# Substitutions in a minibinder against a Sel1 repeat protein

The target, a Sel1 repeat family protein from a Verrucomicrobiota bacterium: MNKTWYRKLFRHDEASDSARAKSDSSSVDAETQFALAVNYDIGAGEAQDDTKAANWYRKSAERGYALAQFNLALMYDHGQGVAKDQAEAAKWFLKAADQGDAGAQFQMGKRCQRDSFDVSKDNAGEARIEAFKWFNLAAEQGYKDSETHLERVNLLLTQEQLDEGQRRSAAFATRLKRG

The starting minibinder, 94 residues long: MSKEEKRRIKKLLKYFEEALELVKKFGKNPEYVKVAERIFLRAYKKYKKNPKSLKPVRDAEKAVVKVFRGRLSEKELEEILKVFKKAFKELRKR

Predicted starting complex, target first:
């Protein structure tokens, strides 16, 4: 790591910190909204407040900040600061996964895998192909549990389904590079 | 600021730099480094204002856990947290 990481930021902040801090912190920066959410989530500088944390995660997530989308999804998944809501969790995980967030891609893989075992749904093959796609994308990023899950899904795929899952992974990667 | 307080601030920056190197080593997403830098800069600024309190450093540790659990392996996260444990041990000494 470059020893100037804090000096570079420090010199910038020193020159304009008091003049700009008020306007920069008030409305625009999704990274700042994410940081505020984390502070409420853990009680840093403020009393811990899951409801306020969820609200700030949402503001940041609505601006497209993938880390906030992932954390908001987890809050819906567990009912932290919001009522537990698997549909909202899936929505926010998908948004983060579409931006290449490996943890969100892993979560999407697990959800598709669970769907593939739901005998009340007539889409097990499609769910397995999608689970393969998401686990493969996460595994390519080195997300550790993804390889194990990928291997398990692969055991349940026909060759045709495996080929389709690989095609979808490749198409996703190409689209992400262009966007 | 006392000589001792300047020394403690210098030690904190050294430990944050060490933690950042681990985030860079383990992370596959450049955003992880940016988020960690933001966490550590915030903690540094707060610690500098009141060097008698380790709360900003404790909050930085909690923020690292909140952000990186589920994104780094538990083993990788544990290595980063060992840097914080070492920092607390050294910064508590008088």
């Amino acid at each position: 790591m470059n020893k100037t990481w804090y000096r570079k930021l420090f010199r910038h902040d020193e020159a304009s910190d008091s003049a700009r801090a008020k306007s920069d912190s008030s409305s625009v920066d999704a990274e700042t909204q994410f940081a505020l959410a984390v502070n409420y989530d853990i009680g840093a500088g403020e009393a811990q407040d899951d409801t306020k944390a969820a609200n700030w995660y949402r503001k940041s997530a609505e601006r497209g900040y993938a880390l906030a989308q992932f954390n908001l999804a987890l809050m819906y998944d567990h009912g932290q600061g919001v009522a537990k809501d698997q549909a909202e969790a899936a929505k926010w995980f998908l948004k983060a996964a579409d931006q290449g967030d490996a943890g969100a891609q892993f979560q999407m893989g697990k959800r598709c895998q669970r769907d593939s075992f739901d005998v009340s749904k007539d889409n097990a093959g499609e769910a397995r192909i999608e689970a393969f796609k998401w686990f493969n994308l996460a595994a390519e990023q080195g997300y550790k549990d993804s390889e194990t899950h990928l291997e398990r899904v692969n055991l349940l795929l026909t060759q045709e389904q495996l080929d389709e899952g690989q095609r979808r992974s490749a198409a996703f990667a190409t689209r992400l590079k262009r966007g | 600021m006392s000589k001792e307080e300047k020394r403690r601030i210098k030690k904190l920056l050294k430990y944050f730099e060490e933690a950042l190197e681990l985030v860079k080593k383990f992370g596959k997403n450049p955003e992880y480094v940016k988020v960690a830098e933001r966490i550590f800069l915030r903690a540094y600024k707060k610690y500098k204002k009141n060097p008698k309190s380790l709360k900003p450093v404790r909050d930085a540790e909690k923020a690292v856990v909140k952000v990186f659990r589920g994104r780094l392996s538990e083993k990788e996260l544990e290595e980063i947290l060992k840097v914080f444990k070492k920092a607390f041990k050294e910064l508590r000494k008088r």

The site ran from the target's N-terminal helix (Trp5, Leu9, Asp13), across a helix bearing Glu31, Phe34, Ala35 and Ile42, to a patch around Leu67 and Tyr143. The binder met it mainly with helices 2 and 3 and the following loop. All structures and binding outcomes here were computed, not measured. Each design was built on, and compared with, the best one so far, called the baseline.

1. Glu21Asp in helix 1 was paired with Arg71Lys in the loop. Glu21 only grazed target Asn2, while Arg71 lay against target Leu67 and Phe70 and hydrogen-bonded to Asn71 and the Leu67 backbone. Modeling suggested a large loss of affinity, and no reliable pose emerged. Lysine keeps the charge but lacks arginine's flat, hydrogen-bonding guanidinium group, a plausible cause that this pair did not isolate.

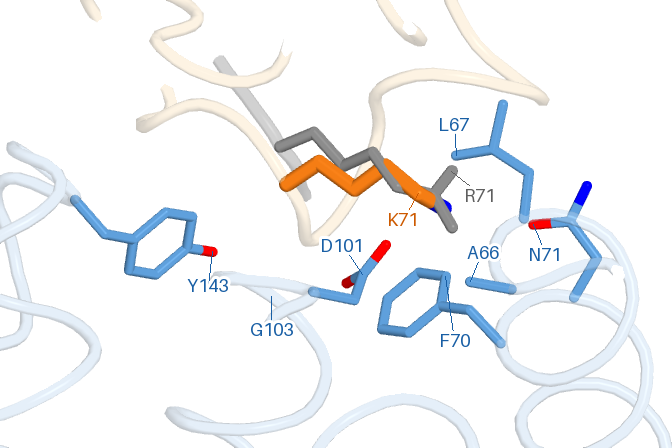
Arg71Lys near target Leu67, Phe70 and Asn71, with the old side chain gray, the new one orange and target residues blue. In every panel, a dashed line is a polar contact in that particular model; some don't hold up in repeat predictions, and the text doesn't count them.

2. Lys66Glu in helix 3 came with Gly70Pro in the loop. Lys66 had touched target Ile42 and formed a salt bridge with Asp41, and the Gly70 backbone had hydrogen-bonded to target Tyr143. Predicted affinity trailed the baseline's by a wide margin. The binder could not be placed with confidence. Glutamate may have repelled Asp41, or proline, which is rigid and has no backbone NH, may have distorted the loop.

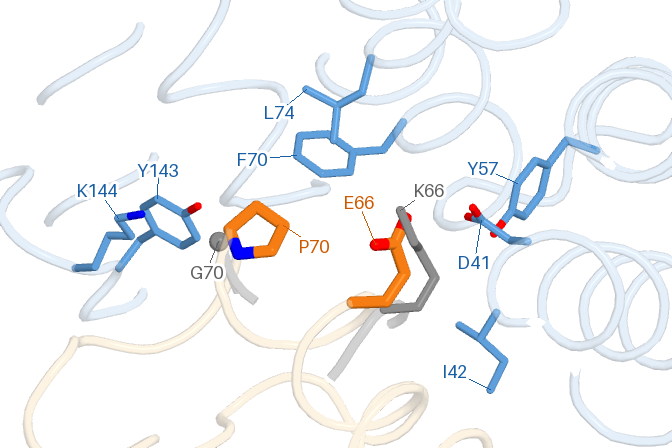
Lys66Glu and Gly70Pro with target Asp41, Ile42, Tyr143 and Lys144.

3. Arg38Ser and Arg42Phe changed helix 2, where Arg38 had formed a salt bridge with target Glu31 and Arg42 had scarcely reached target Asn39. Binding was predicted to be favored, and this design became the baseline. Ser38 hydrogen-bonded to target Thr32, and Phe42 settled on target Ala35 and Leu36. Covering that nonpolar patch with a ring probably helped, although the two substitutions were not tested separately.

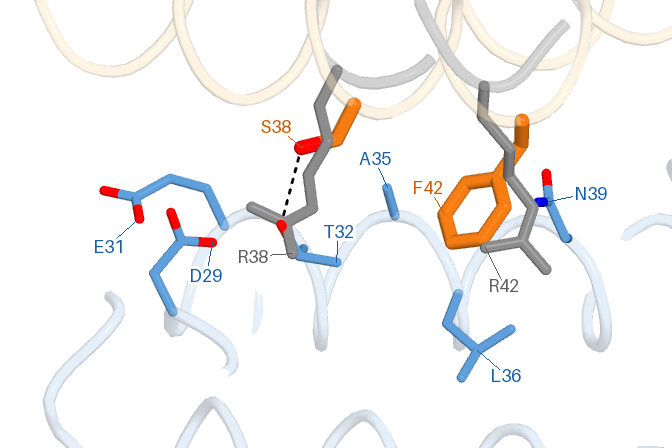
Arg38Ser and Arg42Phe with target Glu31, Thr32, Ala35 and Leu36.

4. Glu31Asp in helix 2 was combined with Ala63Asn in helix 3. The binder's Glu31 had rested on target Tyr65, close to the target's own Glu31, while Ala63 had brushed target Val38 and Ile42. In the model, the binder lost much of its affinity and found no dependable pose. Aspartate may have been too short for Tyr65, or asparagine too polar for its hydrophobic neighbors.

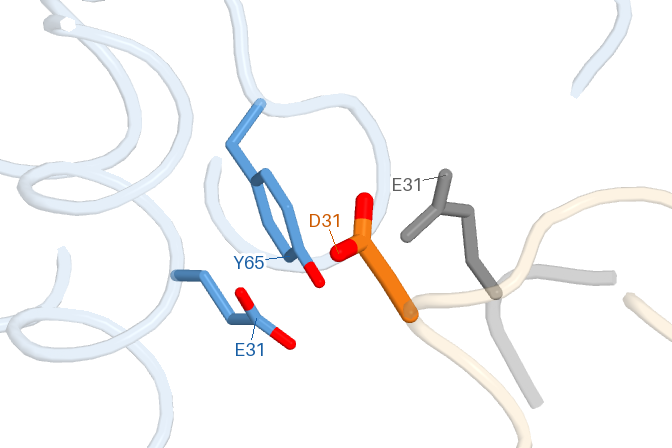
Binder Glu31Asp beside target Glu31 and Tyr65.

5. Lys34Arg replaced a helix 2 lysine that lay against target Glu31. Computed affinity roughly equaled that of the baseline, which was kept. Arg34 added a salt bridge to that glutamate, but contacts with target Leu67 and Thr32 disappeared elsewhere, perhaps canceling the benefit.

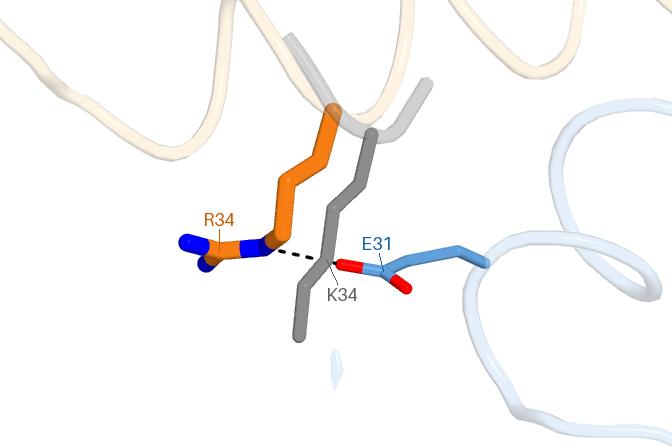
Lys34Arg next to target Glu31.

6. Glu37Arg in helix 2 accompanied Arg71Gly. In this baseline, Glu37 touched target Trp5 and paired with Lys8, while Arg71 lay on target Leu67 and Tyr143 and paired with Asp101. The modeled interaction was strongly disfavored, with no trustworthy pose. Either reversing the charge beside Lys8 or removing the loop's long side chain could have been responsible.

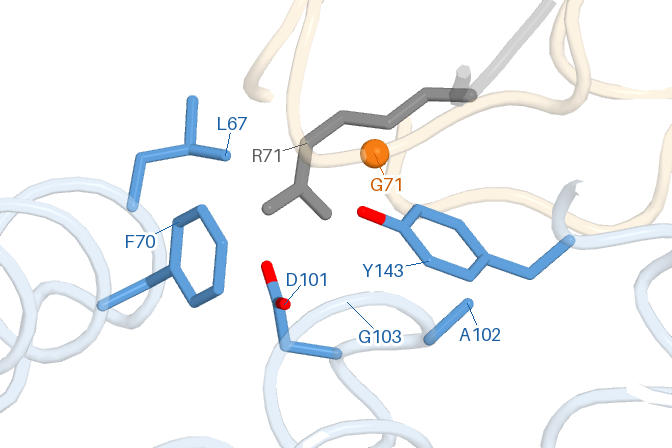
Arg71Gly with target Leu67, Asp101 and Tyr143.

7. Glu31Phe swapped the binder glutamate that touched target Tyr65, near target Glu31, for an aromatic ring. Modeling indicated a steep drop in affinity. Phe31 hardly reached Tyr65, and hydrogen bonds to target Thr32 and Gly45 were lost elsewhere. Removing an apparent charge repulsion seemingly did not make up for the poorer fit.

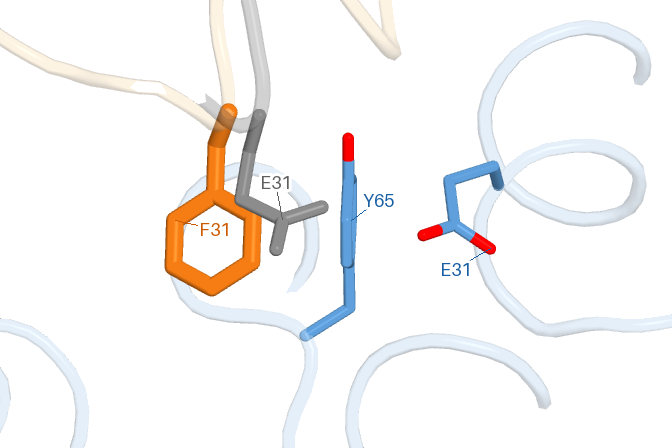
Binder Glu31Phe with target Glu31 and Tyr65.

8. Lys34Val shortened the side chain lying against target Glu31. Expected affinity fell far below the baseline's. Val34 still touched the glutamate, though binder Ser38 and Lys46 lost their polar links to target Thr32 and Glu46. Since arginine had been tolerated here, the position probably suited a long, positive side chain. Valine's low helix propensity may also have counted.

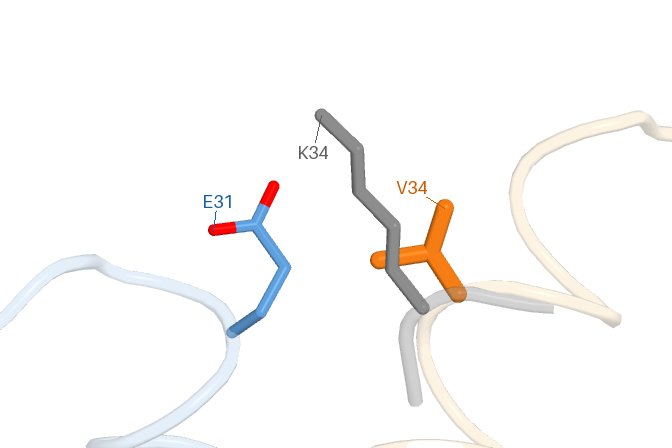
Lys34Val beside target Glu31.

9. Glu21Asp returned, this time with Leu41Tyr in helix 2. Glu21 had skimmed target Asn2, and Leu41 had rested on target Leu9. Predicted binding was essentially unaffected, so the baseline stayed. Asp21 made no lasting contact, and Tyr41 kept the contact with Leu9. This tolerance of Asp21 pointed to Arg71Lys as the likelier problem in design 1.

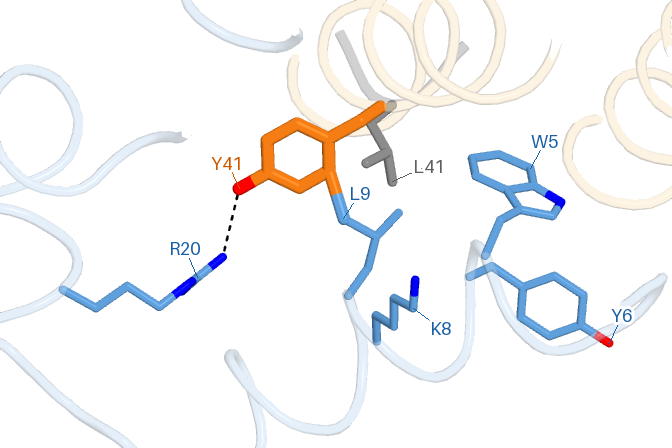
Leu41Tyr among target Trp5, Tyr6, Lys8 and Leu9.

10. Glu21Ala and Ser38Ala removed the glutamate near target Asn2 and the hydroxyl bonded to target Thr32. Modeling suggested that the binder gained affinity, and both substitutions were carried forward. Ala21 had no stable partner, and Ala38 only grazed target Glu31, Thr32 and Ala35. The contacts did not explain the gain, though alanine may have stabilized either helix.

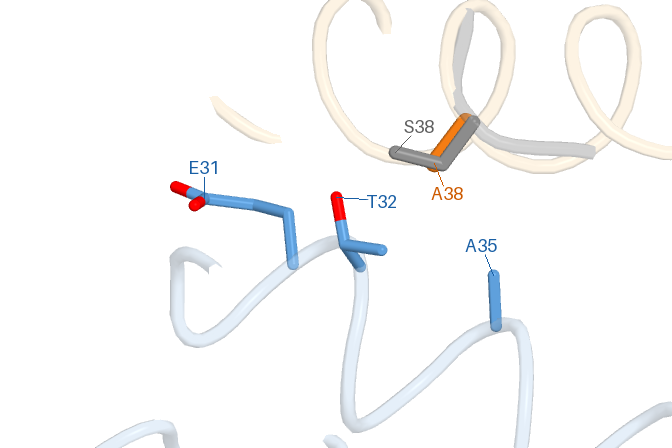
Ser38Ala facing target Glu31, Thr32 and Ala35.

11. Phe42Val was paired with Val67Met in helix 3. Phe42 had covered target Thr32, Ala35 and Leu36, and Val67 had sat against target Phe34 and Val38. Computed affinity lagged far behind the baseline's. Met67 kept both partners, whereas Val42 reached only Ala35. The shrunken contact at position 42 was the more visible explanation, but methionine could have contributed.

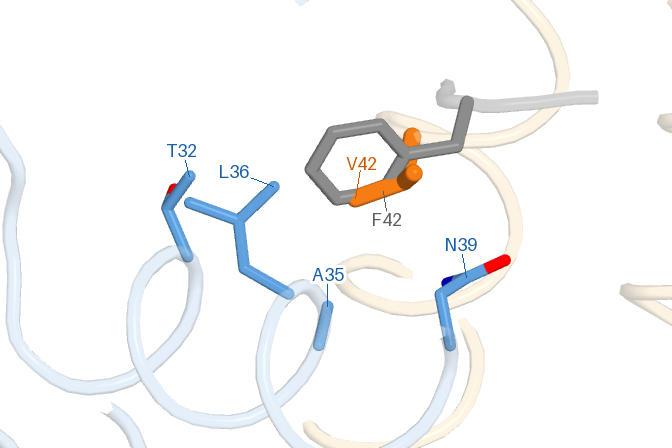
Phe42Val with target Thr32, Ala35, Leu36 and Asn39.

12. Leu20Gln in helix 1 came with Lys62Arg in helix 3. Leu20 had leaned on target Trp5, and Lys62 had just reached target Ile42. The modeled interaction was about the same, and neither substitution was kept. Gln20 largely let go of Trp5, while Arg62 lay along Ile42 and hydrogen-bonded to its backbone. A loss and a gain may have balanced.

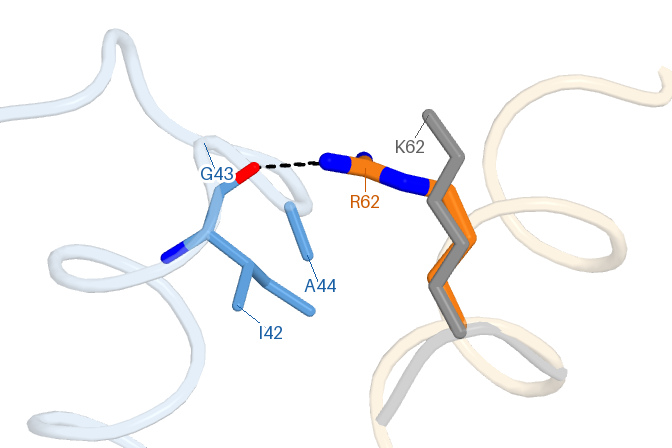
Lys62Arg alongside target Ile42, Gly43 and Ala44.

13. Leu41Ala and Phe42Lys altered adjacent residues, the first touching target Leu9 and the second target Thr32, Ala35 and Leu36. The binder was predicted to lose a great deal of affinity. Its pose shifted, bringing Ala41 against target Tyr6, Leu9 and Phe10, and Lys42 to target Asp13 and Asn39. Leaving the Ala35 and Leu36 patch probably hurt, although the smaller residue at 41 may have shared the blame.

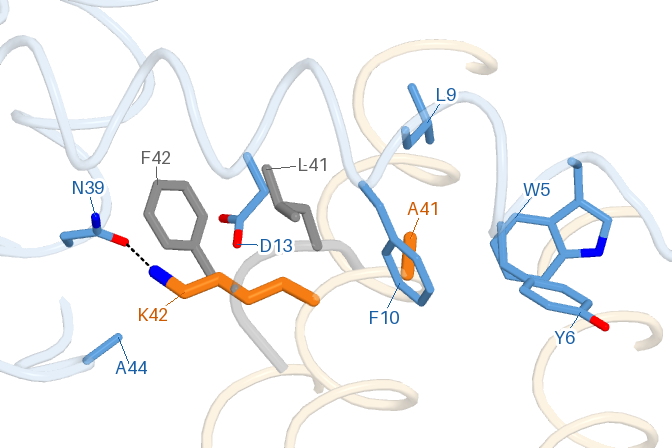
Leu41Ala and Phe42Lys with target Tyr6, Leu9, Phe10, Asp13 and Asn39.

14. Lys46Glu in helix 2 was combined with Arg71Phe. Lys46 had hydrogen-bonded to the backbone of target Gly45, and Arg71 had engaged target Leu67, Tyr143 and Asp101. Predicted affinity fell far short of the baseline's. Glu46 touched Gly45 without the hydrogen bond, Phe71 kept only Leu67, and binder Gly70 lost its backbone bond to target Lys144. The missing polar contacts at either position could explain the drop.

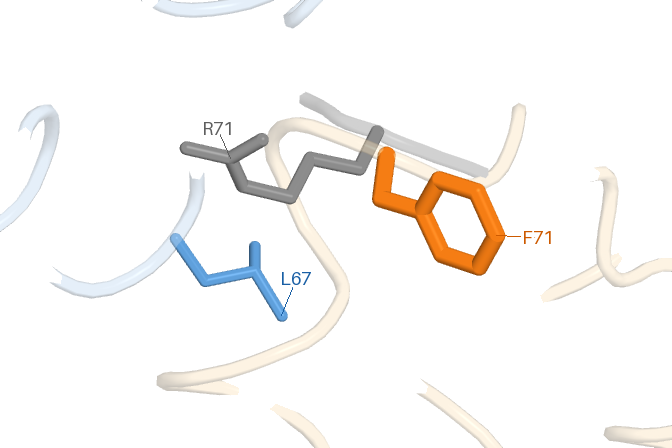
Arg71Phe near target Leu67, with the old binder laid onto the new pose.

15. Phe42Tyr added a hydroxyl to the ring on target Thr32, Ala35 and Leu36, and Ala63Arg enlarged a residue at the edge of target Val38 and Ile42. Binding was heavily disfavored in the model. Tyr42 left the patch and merely brushed target Asn39, while Arg63 touched Val38 and hydrogen-bonded to Asn39. The hydroxyl may have suited the patch poorly, or the bulky arginine may have displaced the ring.

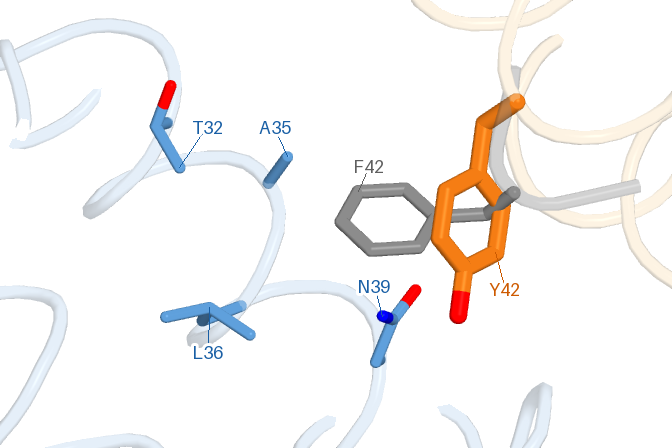
Phe42Tyr with target Thr32, Ala35, Leu36 and Asn39.

16. Leu41Ile moved the branch point of the side chain on target Leu9. Modeling suggested that the binder retained about the same affinity, and the baseline stood. Ile41 still met Leu9, as tyrosine had, so a sizable hydrophobic group seemed to matter more than its exact shape.

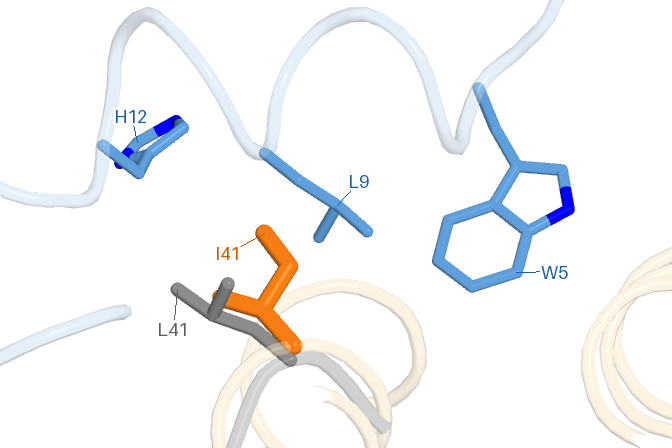
Leu41Ile near target Trp5, Leu9 and His12.

17. Ala38Arg put the original residue back where alanine had lightly touched target Glu31, Thr32 and Ala35. Predicted affinity exceeded the baseline's, and the substitution was kept. Arg38 lay along target Glu31 and Thr32, hydrogen-bonded to Thr32 and formed a salt bridge with Asp29. Its reach and charge likely suited this acidic edge, which also suggested that Phe42 had driven the gain in design 3.

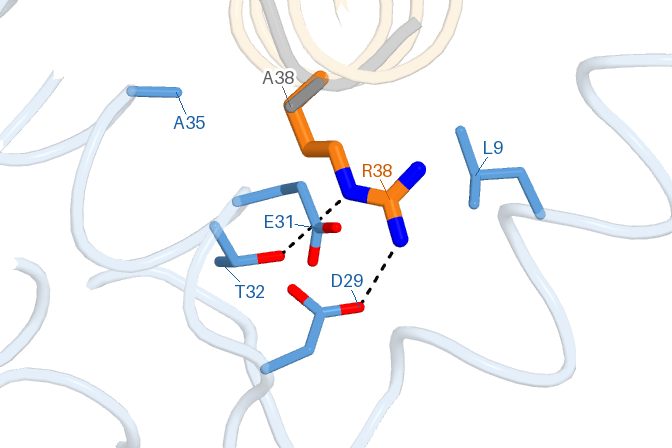
Ala38Arg with target Asp29, Glu31 and Thr32.

Design 17 was the best overall and was predicted to bind far better than the start, with a confidently modeled interface. Because position 38 had returned to arginine, its only net substitutions were Glu21Ala and Arg42Phe.

The final sequence: MSKEEKRRIKKLLKYFEEALALVKKFGKNPEYVKVAERIFLFAYKKYKKNPKSLKPVRDAEKAVVKVFRGRLSEKELEEILKVFKKAFKELRKR

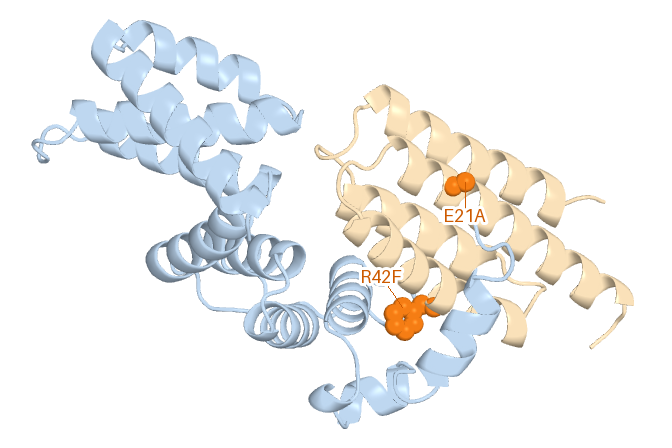
The final complex, with the target pale blue, the binder pale orange and the side chains that differ from the start as orange spheres.

Against this target, the predictions favored a binder with phenylalanine at 42 over target Ala35 and Leu36, and long, positive side chains at 34 and 38 facing target Glu31 and Asp29. They also favored keeping the loop's Arg71, which combined contact with target Leu67 and Tyr143 with a salt bridge to Asp101. Binder position 41 accepted leucine, isoleucine or tyrosine against target Leu9. In the final model, binder Phe16, Leu20 and Phe40 gathered around target Trp5, Val35 and Val67 covered target Phe34, and Lys45 and Lys66 paired with target Asp13 and Asp41.

The clearest things to avoid, according to the predictions, were phenylalanine in place of binder Glu31 and valine at 34. Every design that replaced Phe42 or Arg71, enlarged Ala63, put proline at 70 or reversed the charge at 37, 46 or 66 was also predicted to bind much worse, although those substitutions came in pairs and their individual costs remained uncertain.